# Antibody mutations against a Clostridium DUF3006 protein

The target is a DUF3006 domain-containing protein from Clostridium.

Target sequence: MQYNSNKFIIDRVEGNIAVCEDNKGNMININIKYIIGKIKEGSVIIKKNSLYYIDENLTKKRKKEIEELVKGLWVE

Starting antibody Fv, numbered sequentially along each chain: VH: QVQLQQWGAGLLKPSETLSLTCAVYGGSYGVTFDSWIRQPPGKGLEWIGEINAWRLIFYNPSLKSRVTMSVDTSKNQFSLKVSSVTAADTAVYFCARTNFFEDITEVWGKGTTVTVSS VL: QSVLTQPPSASGTPGQRVSISCSGSSSNIGAEDVWWYQQLPGTAPKLLIFDNNQRPSGVPDRFSGSKSGTSASLAISGLRSEDEADYYCAAGEFSTSHTVFGTGTKVTVL

Folding the sequences together gives this model.
């Protein structure tokens, strides 16, 4: 899955602006009018042409990966 | 071959409500935004508002209190209402559809001339 | 009301290059991609450039767009008589999410 330059993660939403993280950790601002799908913190979005699409499968996979990482940190 | 056909009453009195409808023919694939734009006689373009593909609606702040847009997906139509019109609302009104599938395309209606008189 | 500022007119002879500036601010051109429209007399506008410098299918490559900072430019190379039209830039306004059009430029072919 090599779509790093077109993959972003929504950090937070402030008014009409989604503050997003790119694959290098840089923060960029994306107006919510260009985001297609139900916007929430932690959503993974994929740029295609001039729009950004919420990817529910990647969002769920990322959440599971983070949960497993955190779980490993708390296990002795 | 996407085509837009627009209709509505073109002559209004002050305080009436402008109502325009835009129908899209020829099929649309992919993700679309639907917009209304107006152009007063001899002047430039003014964006009124748009409905994005997730049905979020965005309005020109200077018009927001008087403008309502809606969509009827079963008829492939979208509509504009402007309440409490005055002479300042006299313009040609255009509808437009932007398609974001693979290649960006944007199709405009031919325009509806709206005149507000007393 | 926010506007994008364009020169009111530009002219050239056939074959010349004409450039049209579009001046905005950090909250529109500085934050959002620029689109360009051509409006032939008596017709609806037509999308000419999207996302600063991309041409839709069917738009000749003698039309080109660029953006730097809070300004954008449309260039028409090899000017032809059918290019006589009004040209508008457009960009989203970051904080309010509305689209702002430029003031328009009438291109005359001499």
């Amino acid at each position: 899955m090599q779509y790093n330059s077109n993959k972003f993660i929504i950090d937070r939403v402030e008014g009409n602006i989604a503050v997003c993280e790119d694959n290098k950790g840089n923060m960029i601002n994306i107006n919510i009018k260009y985001i297609i799908g139900k916007i929430k913190e932690g959503s993974v979005i994929i740029k295609k042409n001039s729009l950004y699409y919420i990817d529910e499968n990647l969002t769920k996979k990322r959440k599971k990966e983070i949960e497993e990482l955190v779980k490993g940190l708390w296990v002795e | 071959q996407v085509q837009l056909q627009q209709w509505g009453a073109g002559l209004l009195k002050p305080s009436e409500t402008l109502s325009l409808t835009c129908a899209v023919y020829g099929g649309s694939y992919g993700v679309t935004f639907d917009s209304w734009i107006r152009q007063p006689p001899g002047k430039g373009l003014e964006w009124i508002g748009e409905i994005n593909a997730w049905r979020l609606i965005f309005y020109n702040p200077s018009l927001k209190s008087r403008v309502t847009m809606s969509v009827d997906t079963s008829k492939n139509q979208f509509s504009l209402k402007v309440s409490s019109v005055t002479a300042a609302d006299t313009a040609v009104y255009f509808c437009a559809r932007t398609n974001f599938f693979e290649d960006i395309t944007e199709v405009w209606g031919k325009g509806t001339t709206v005149t507000v008189s007393s | 009301q926010s506007v994008l500022t364009q020169p009111p007119s530009a002219s050239g002879t056939p074959g010349q290059r004409v450039s049209i500036s579009c001046s905005g601010s950090s909250s529109n051109i500085g934050a959002e991609d620029v689109w360009w429209y051509q409006q032939l007399p008596g017709t609806a506008p037509k999308l000419l450039i999207f996302d600063n410098n991309q041409r839709p299918s069917g738009v000749p490559d003698r039309f080109s767009g660029s953006k730097s900072g809070t300004s954008a430019s449309l260039a028409i190379s090899g000017l032809r008589s059918e290019d006589e039209a009004d040209y508008y830039c457009a960009a989203g306004e970051f904080s309010t999410s509305h689209t702002v059009f430029g003031t328009g430029t009438k291109v005359t072919v001499l």

All structures and binding outcomes here are computed predictions, not measurements.

## CDR-H1 and CDR-L3

Problem 1. Does the variant with VH F33->Q and VL S97->N improve on the starting design, our first template?

Solution. No, a large regression is predicted. In the template, VH F33 rests against target I36 and L51, while VL S97 hydrogen-bonds to target N16, N31 and the K33 backbone. The variant cannot be placed reliably, so its contacts are unknown. Either a polar glutamine on a hydrophobic patch or a bulkier replacement for serine could be responsible.

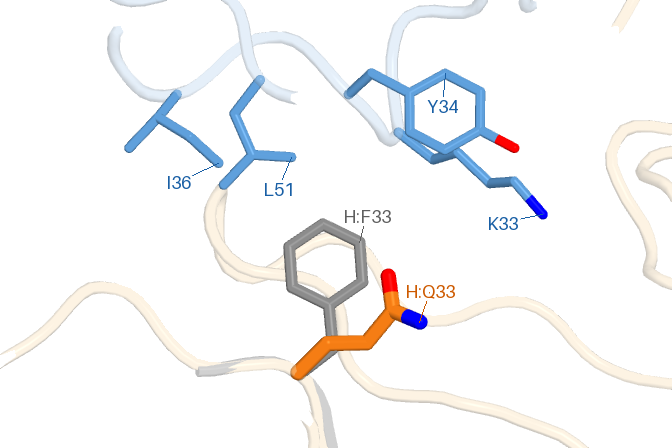
VH F33->Q, overlaid on the template's pose near target K33, Y34, I36 and L51, with the old side chain gray, the new one orange and target residues blue. Only one of the repeated predictions is pictured each time, with dashes for its possible hydrogen bonds; some don't hold up in repeat predictions, and the text doesn't count them.

Problem 2. Would VL F94->L likely compromise the binder's hold on the target?

Solution. Unlikely; the hold is predicted to tighten. Leucine keeps this CDR-L3 position's packing with target I17 and N29 and its backbone hydrogen bond to target N31, and now also nestles against N31. A branched side chain may fit here better than a flat ring. This variant becomes the template.

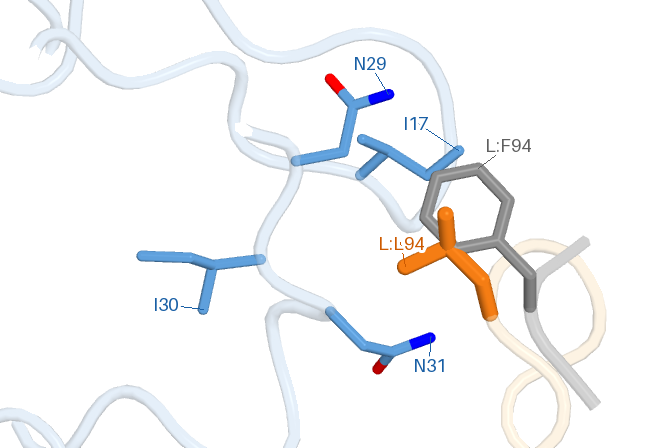
VL F94->L beside target I17, N29, I30 and N31.

## CDR-H2 and the surrounding loops

Problem 3. How do VH V31->L, A53->W and F58->Q affect recognition of the target?

Solution. Predicted recognition suffers greatly, and the binder sits differently. VH residue 31 leaves target Y53 for I46, D55 and L58. VH W53 meets target I46 and Y53, whereas alanine only grazes I36. VH residue 58 gives up target I32 and K33 for a faint contact with L51. The added bulk may not fit the original arrangement, but no mutation can be singled out.

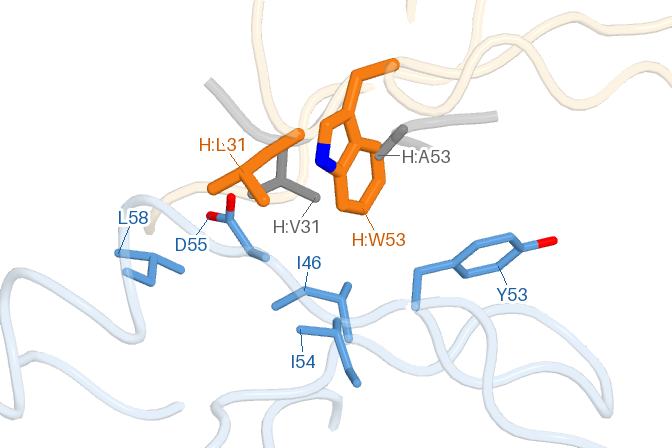
VH V31->L and A53->W near target I46, Y53, D55 and L58, with the old binder overlaid on the new pose.

Problem 4. Do VH W54->N and VL S95->M represent an improvement in binding?

Solution. Yes, a predicted improvement. VH W54 lies against target G37 and K38 and hydrogen-bonds to the G37 backbone. Asparagine gives up that packing but bonds to the backbone of both target I35 and G37. VL M95 settles against target I17, which serine only brushes. Either mutation could supply the gain, and both enter the template.

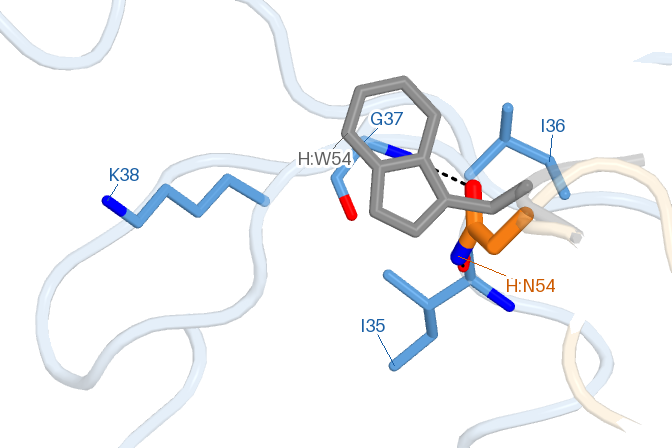
VH W54->N beside target I35, I36, G37 and K38.

Problem 5. Would VH F58->Y with VL E32->W likely weaken the binder's hold?

Solution. Yes, the modelled hold is much weaker. Either ring at VH 58 lies against target K33. In CDR-L1, tryptophan contacts target N31 and Y34 but lacks glutamate's hydrogen bond to Y34. Packing grows elsewhere, yet VH V31 loses target Y53 and VL L94 no longer packs against target N31. The larger side chains may unsettle their neighbours.

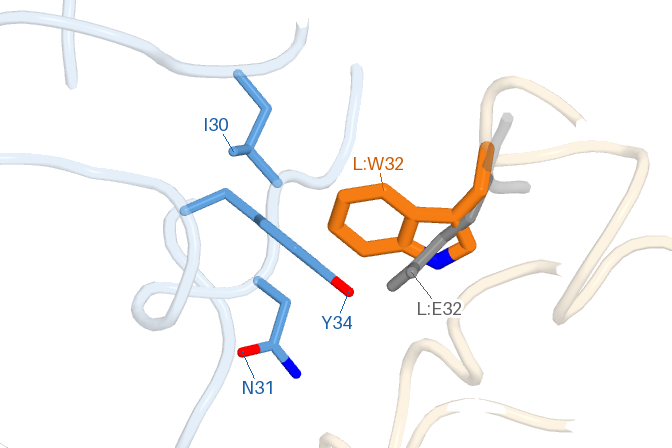
VL E32->W beside target I30, N31 and Y34.

## CDR-H3 and CDR-H2

Problem 6. What does VH F101->S do to recognition of the target?

Solution. Predicted recognition looks essentially the same. This CDR-H3 phenylalanine has no lasting contact with the target, so its ring seems dispensable. The serine's backbone hydrogen-bonds to target N49 without evident benefit, and the template keeps phenylalanine.

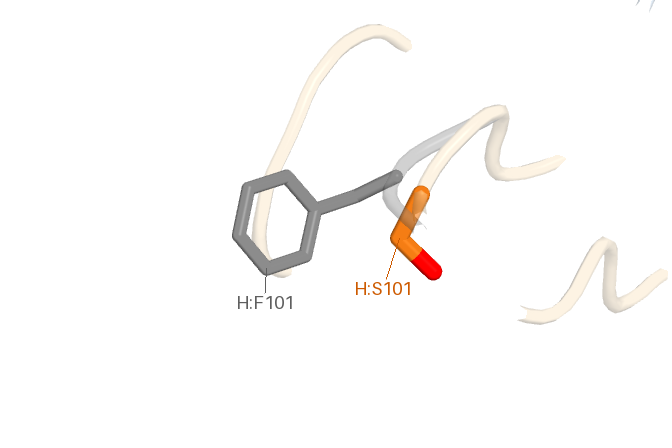
VH F101->S, with no target residue near enough to draw.

Problem 7. Does VH A53->L represent an improvement in binding?

Solution. No, a regression is predicted. Leucine turns alanine's glancing contact with target I36 into real packing, but VH V31 loses target Y53. Extra bulk in CDR-H2 may displace the neighbouring CDR-H1, costing more than the new contact earns.

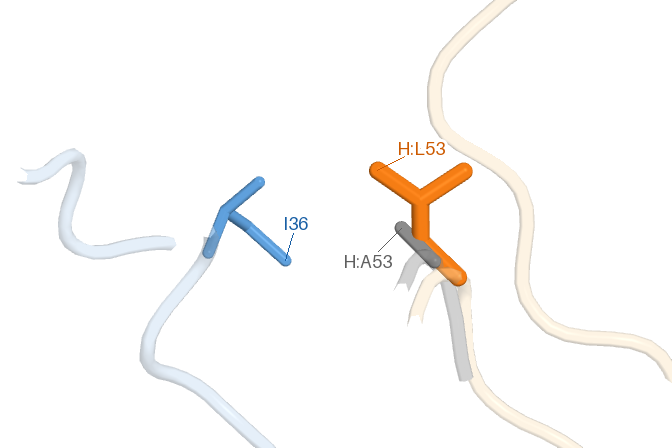
VH A53->L beside target I36.

Problem 8. Would VH A53->L and F58->V, with VL S97->K, likely compromise the hold?

Solution. Yes, severely, in a prediction that also repositions the binder. VH residues 53 and 58 lose target I36 and K33, respectively, and find no stable partners. VL K97 merely skims target N49, S50 and L51, in place of serine's hydrogen bonds to N16, N31 and K33. A long, positive side chain may be unwelcome near target K33, although VH A53->L is already harmful alone.

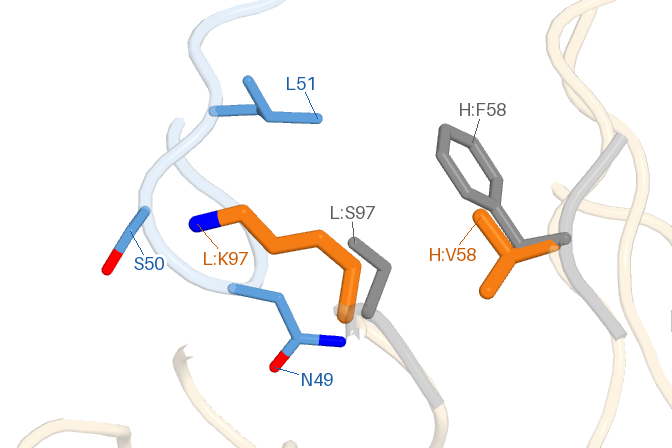
VL S97->K and VH F58->V with target N49, S50 and L51, the old binder overlaid on the new pose.

Problem 9. Can you explain the effect of VH F100->L and VL H98->Y on recognition?

Solution. Computed recognition suffers greatly. VH F100 spans target S50 and L51, whereas leucine reaches only L51. VL residue 98 loses its slight contact with target K33, and VH V31 parts from target Y53. Reduced coverage by CDR-H3 may contribute, but this round does not separate the mutations.

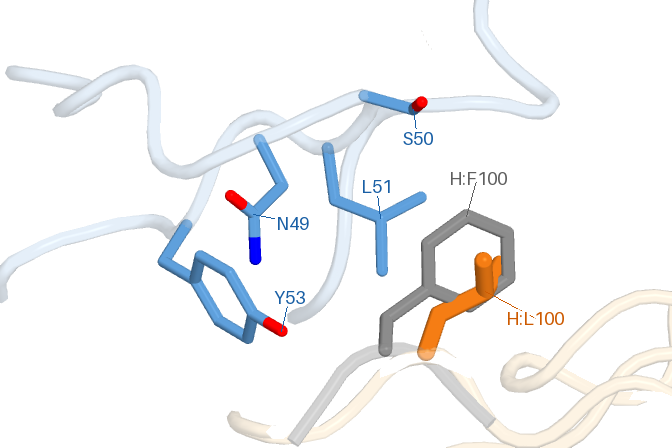
VH F100->L beside target N49, S50, L51 and Y53.

Problem 10. Is VH F100->S an improvement in binding?

Solution. No, it is a predicted regression. The ring's packing against target S50 and L51 gives way to fleeting contacts with N49, L51 and Y53. VL F50 picks up target N49 without making up the loss. Since leucine also covers less, this patch appears to suit a broad aromatic side chain.

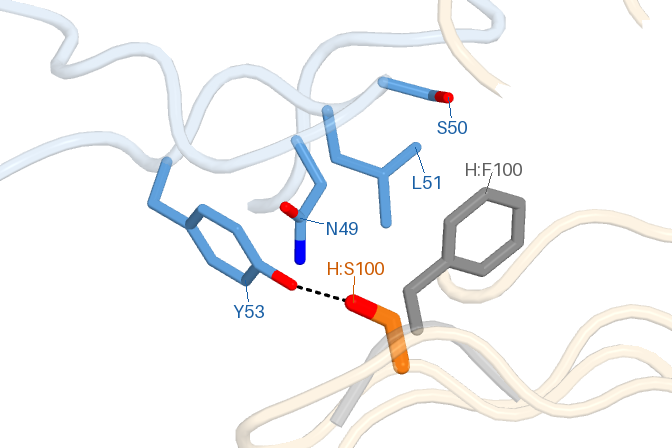
VH F100->S beside target N49, S50, L51 and Y53.

Problem 11. Would VH N54->A likely loosen the binder's hold?

Solution. Yes, a looser hold is expected. Alanine only grazes target I36 and has no amide to bond with the backbone of target I35 and G37. A new backbone hydrogen bond from VH F100 to target N49 does not compensate. Together with round 4, this suggests that asparagine's polar group matters, and that smallness alone is insufficient.

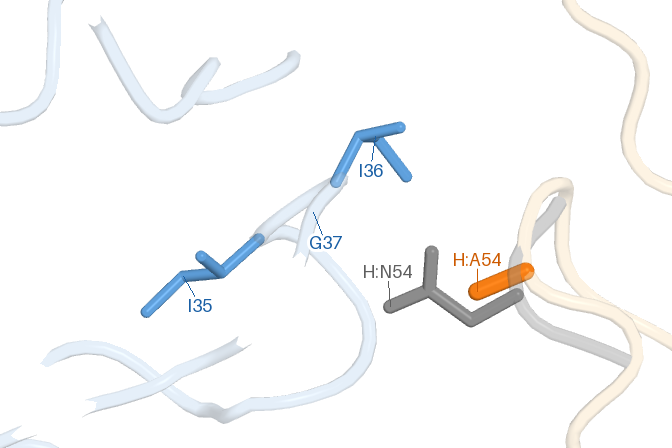
VH N54->A beside target I35, I36 and G37.

Problem 12. How does recognition respond to VH N52->R and VL T99->E?

Solution. It is predicted to suffer greatly. Arginine keeps the hydrogen bond to the target K33 backbone and adds packing, while glutamate turns threonine's marginal contact with that lysine into a salt bridge. However, VH N54 loses its bonds to target I35 and G37. Disturbing those bonds plausibly outweighs the attractive new contacts.

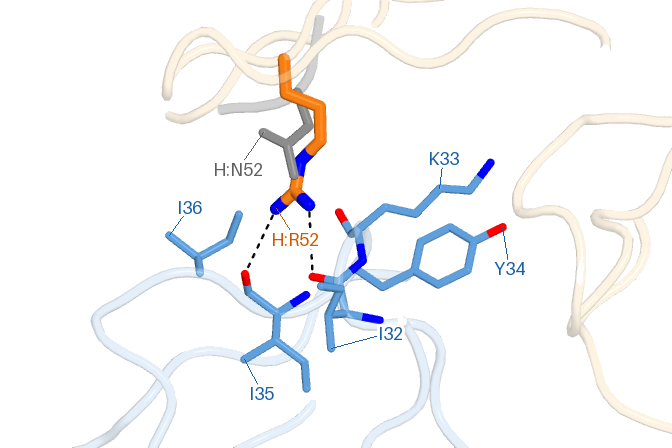
VH N52->R beside target I32, K33, Y34, I35 and I36.

## The VL loops and CDR-H3

Problem 13. Do VH D103->P and VL D33->E represent an improvement?

Solution. No; predicted binding is neither better nor worse. Neither residue at VH 103 engages the target steadily, and either acid at VL 33 forms a salt bridge with target K47. VH E102 loses its backbone hydrogen bond to target N49 at no apparent net cost. The template stays unchanged.

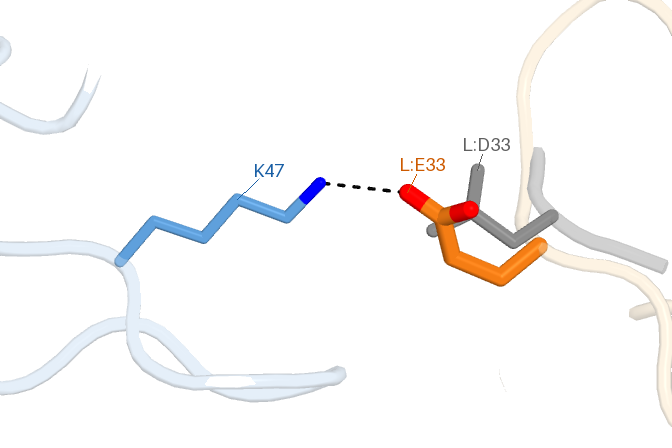
VL D33->E beside target K47.

Problem 14. Would VH N54->W and E102->S, with VL D51->L, likely compromise the hold?

Solution. Yes, the computed hold weakens sharply. Tryptophan regains packing with target G37 and K38 but loses the bond to I35. In CDR-L2, leucine still touches target S50 but cannot make aspartate's hydrogen bonds to it. VH S102 keeps the backbone bond to target N49. Elsewhere, VH F58 gains target I32, and VH F100 trades packing with target S50 for a backbone bond to N49. The lost polar contacts are plausible causes, though their shares are unknown.

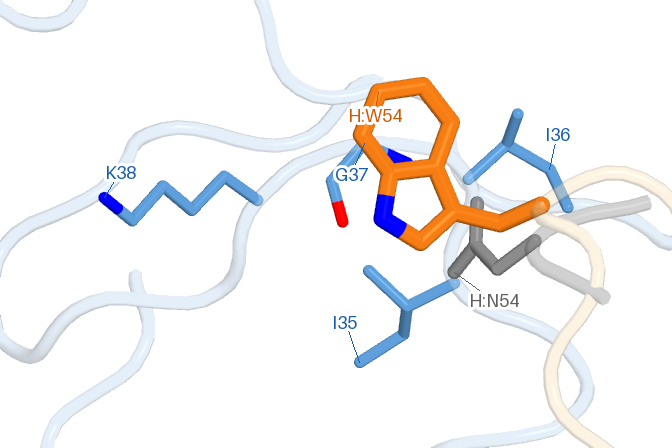
VH N54->W beside target I35, I36, G37 and K38.

Problem 15. What effect do VH F101->S, VL G92->L and VL M95->F have on recognition?

Solution. Predicted recognition improves, and all three mutations enter the template. Where VL G92 scarcely reaches target Y34, leucine fits against N31, K33 and Y34. VL F95 keeps methionine's contact with target I17, and VH F33 gains packing with target K33, Y34 and I36. VL E32 lets go of target Y34, and VH E102 loses its bond to target N49, which VH S101 only brushes. Because VH F101->S is neutral alone, the VL pair probably supplies the gain, perhaps by filling space beside target Y34.

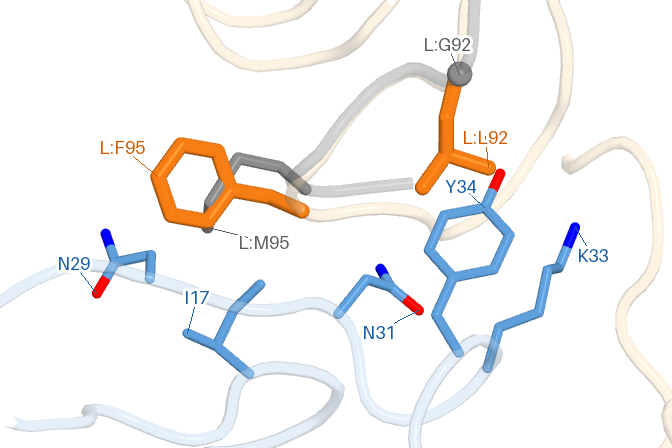
VL G92->L and M95->F beside target I17, N29, N31, K33 and Y34.

## The whole interface

The best design overall comes from round 15 and carries VH W54->N and F101->S with VL G92->L, F94->L and S95->F. It is predicted to bind far better than the start, and its interface is modelled with confidence.

Final sequence: VH: QVQLQQWGAGLLKPSETLSLTCAVYGGSYGVTFDSWIRQPPGKGLEWIGEINANRLIFYNPSLKSRVTMSVDTSKNQFSLKVSSVTAADTAVYFCARTNFSEDITEVWGKGTTVTVSS VL: QSVLTQPPSASGTPGQRVSISCSGSSSNIGAEDVWWYQQLPGTAPKLLIFDNNQRPSGVPDRFSGSKSGTSASLAISGLRSEDEADYYCAALELFTSHTVFGTGTKVTVL

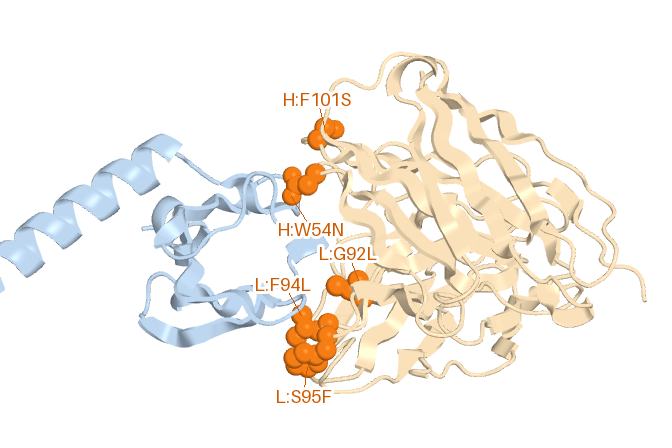
The final complex, with the target pale blue, the binder pale orange and side chains that differ from the start as orange spheres.

The predictions favor hydrophobic cover across much of this site: VH V31 and F33 over target I36 and L51, an aromatic VH F100 over target S50 and L51, and VH F58 against target I32 and K33. In CDR-L3, they favor leucine at VL 94 and, as a pair, VL L92 and F95, together covering target I17, N31, K33 and Y34.

They also favor compact polar partners, most clearly VH N54 for the backbone of target I35 and G37. The best design keeps VH N52 and VL S97 at the target K33 backbone, acidic VH E50 at its charge, and VL D51 at target S50, although none is tested alone. VH 101 and 103 appear tolerant.

The changes to avoid, by these predictions, are extra bulk at VH 53, loss of the ring at VH 100, and new contacts that come at the expense of the hydrogen bonds from VH N54.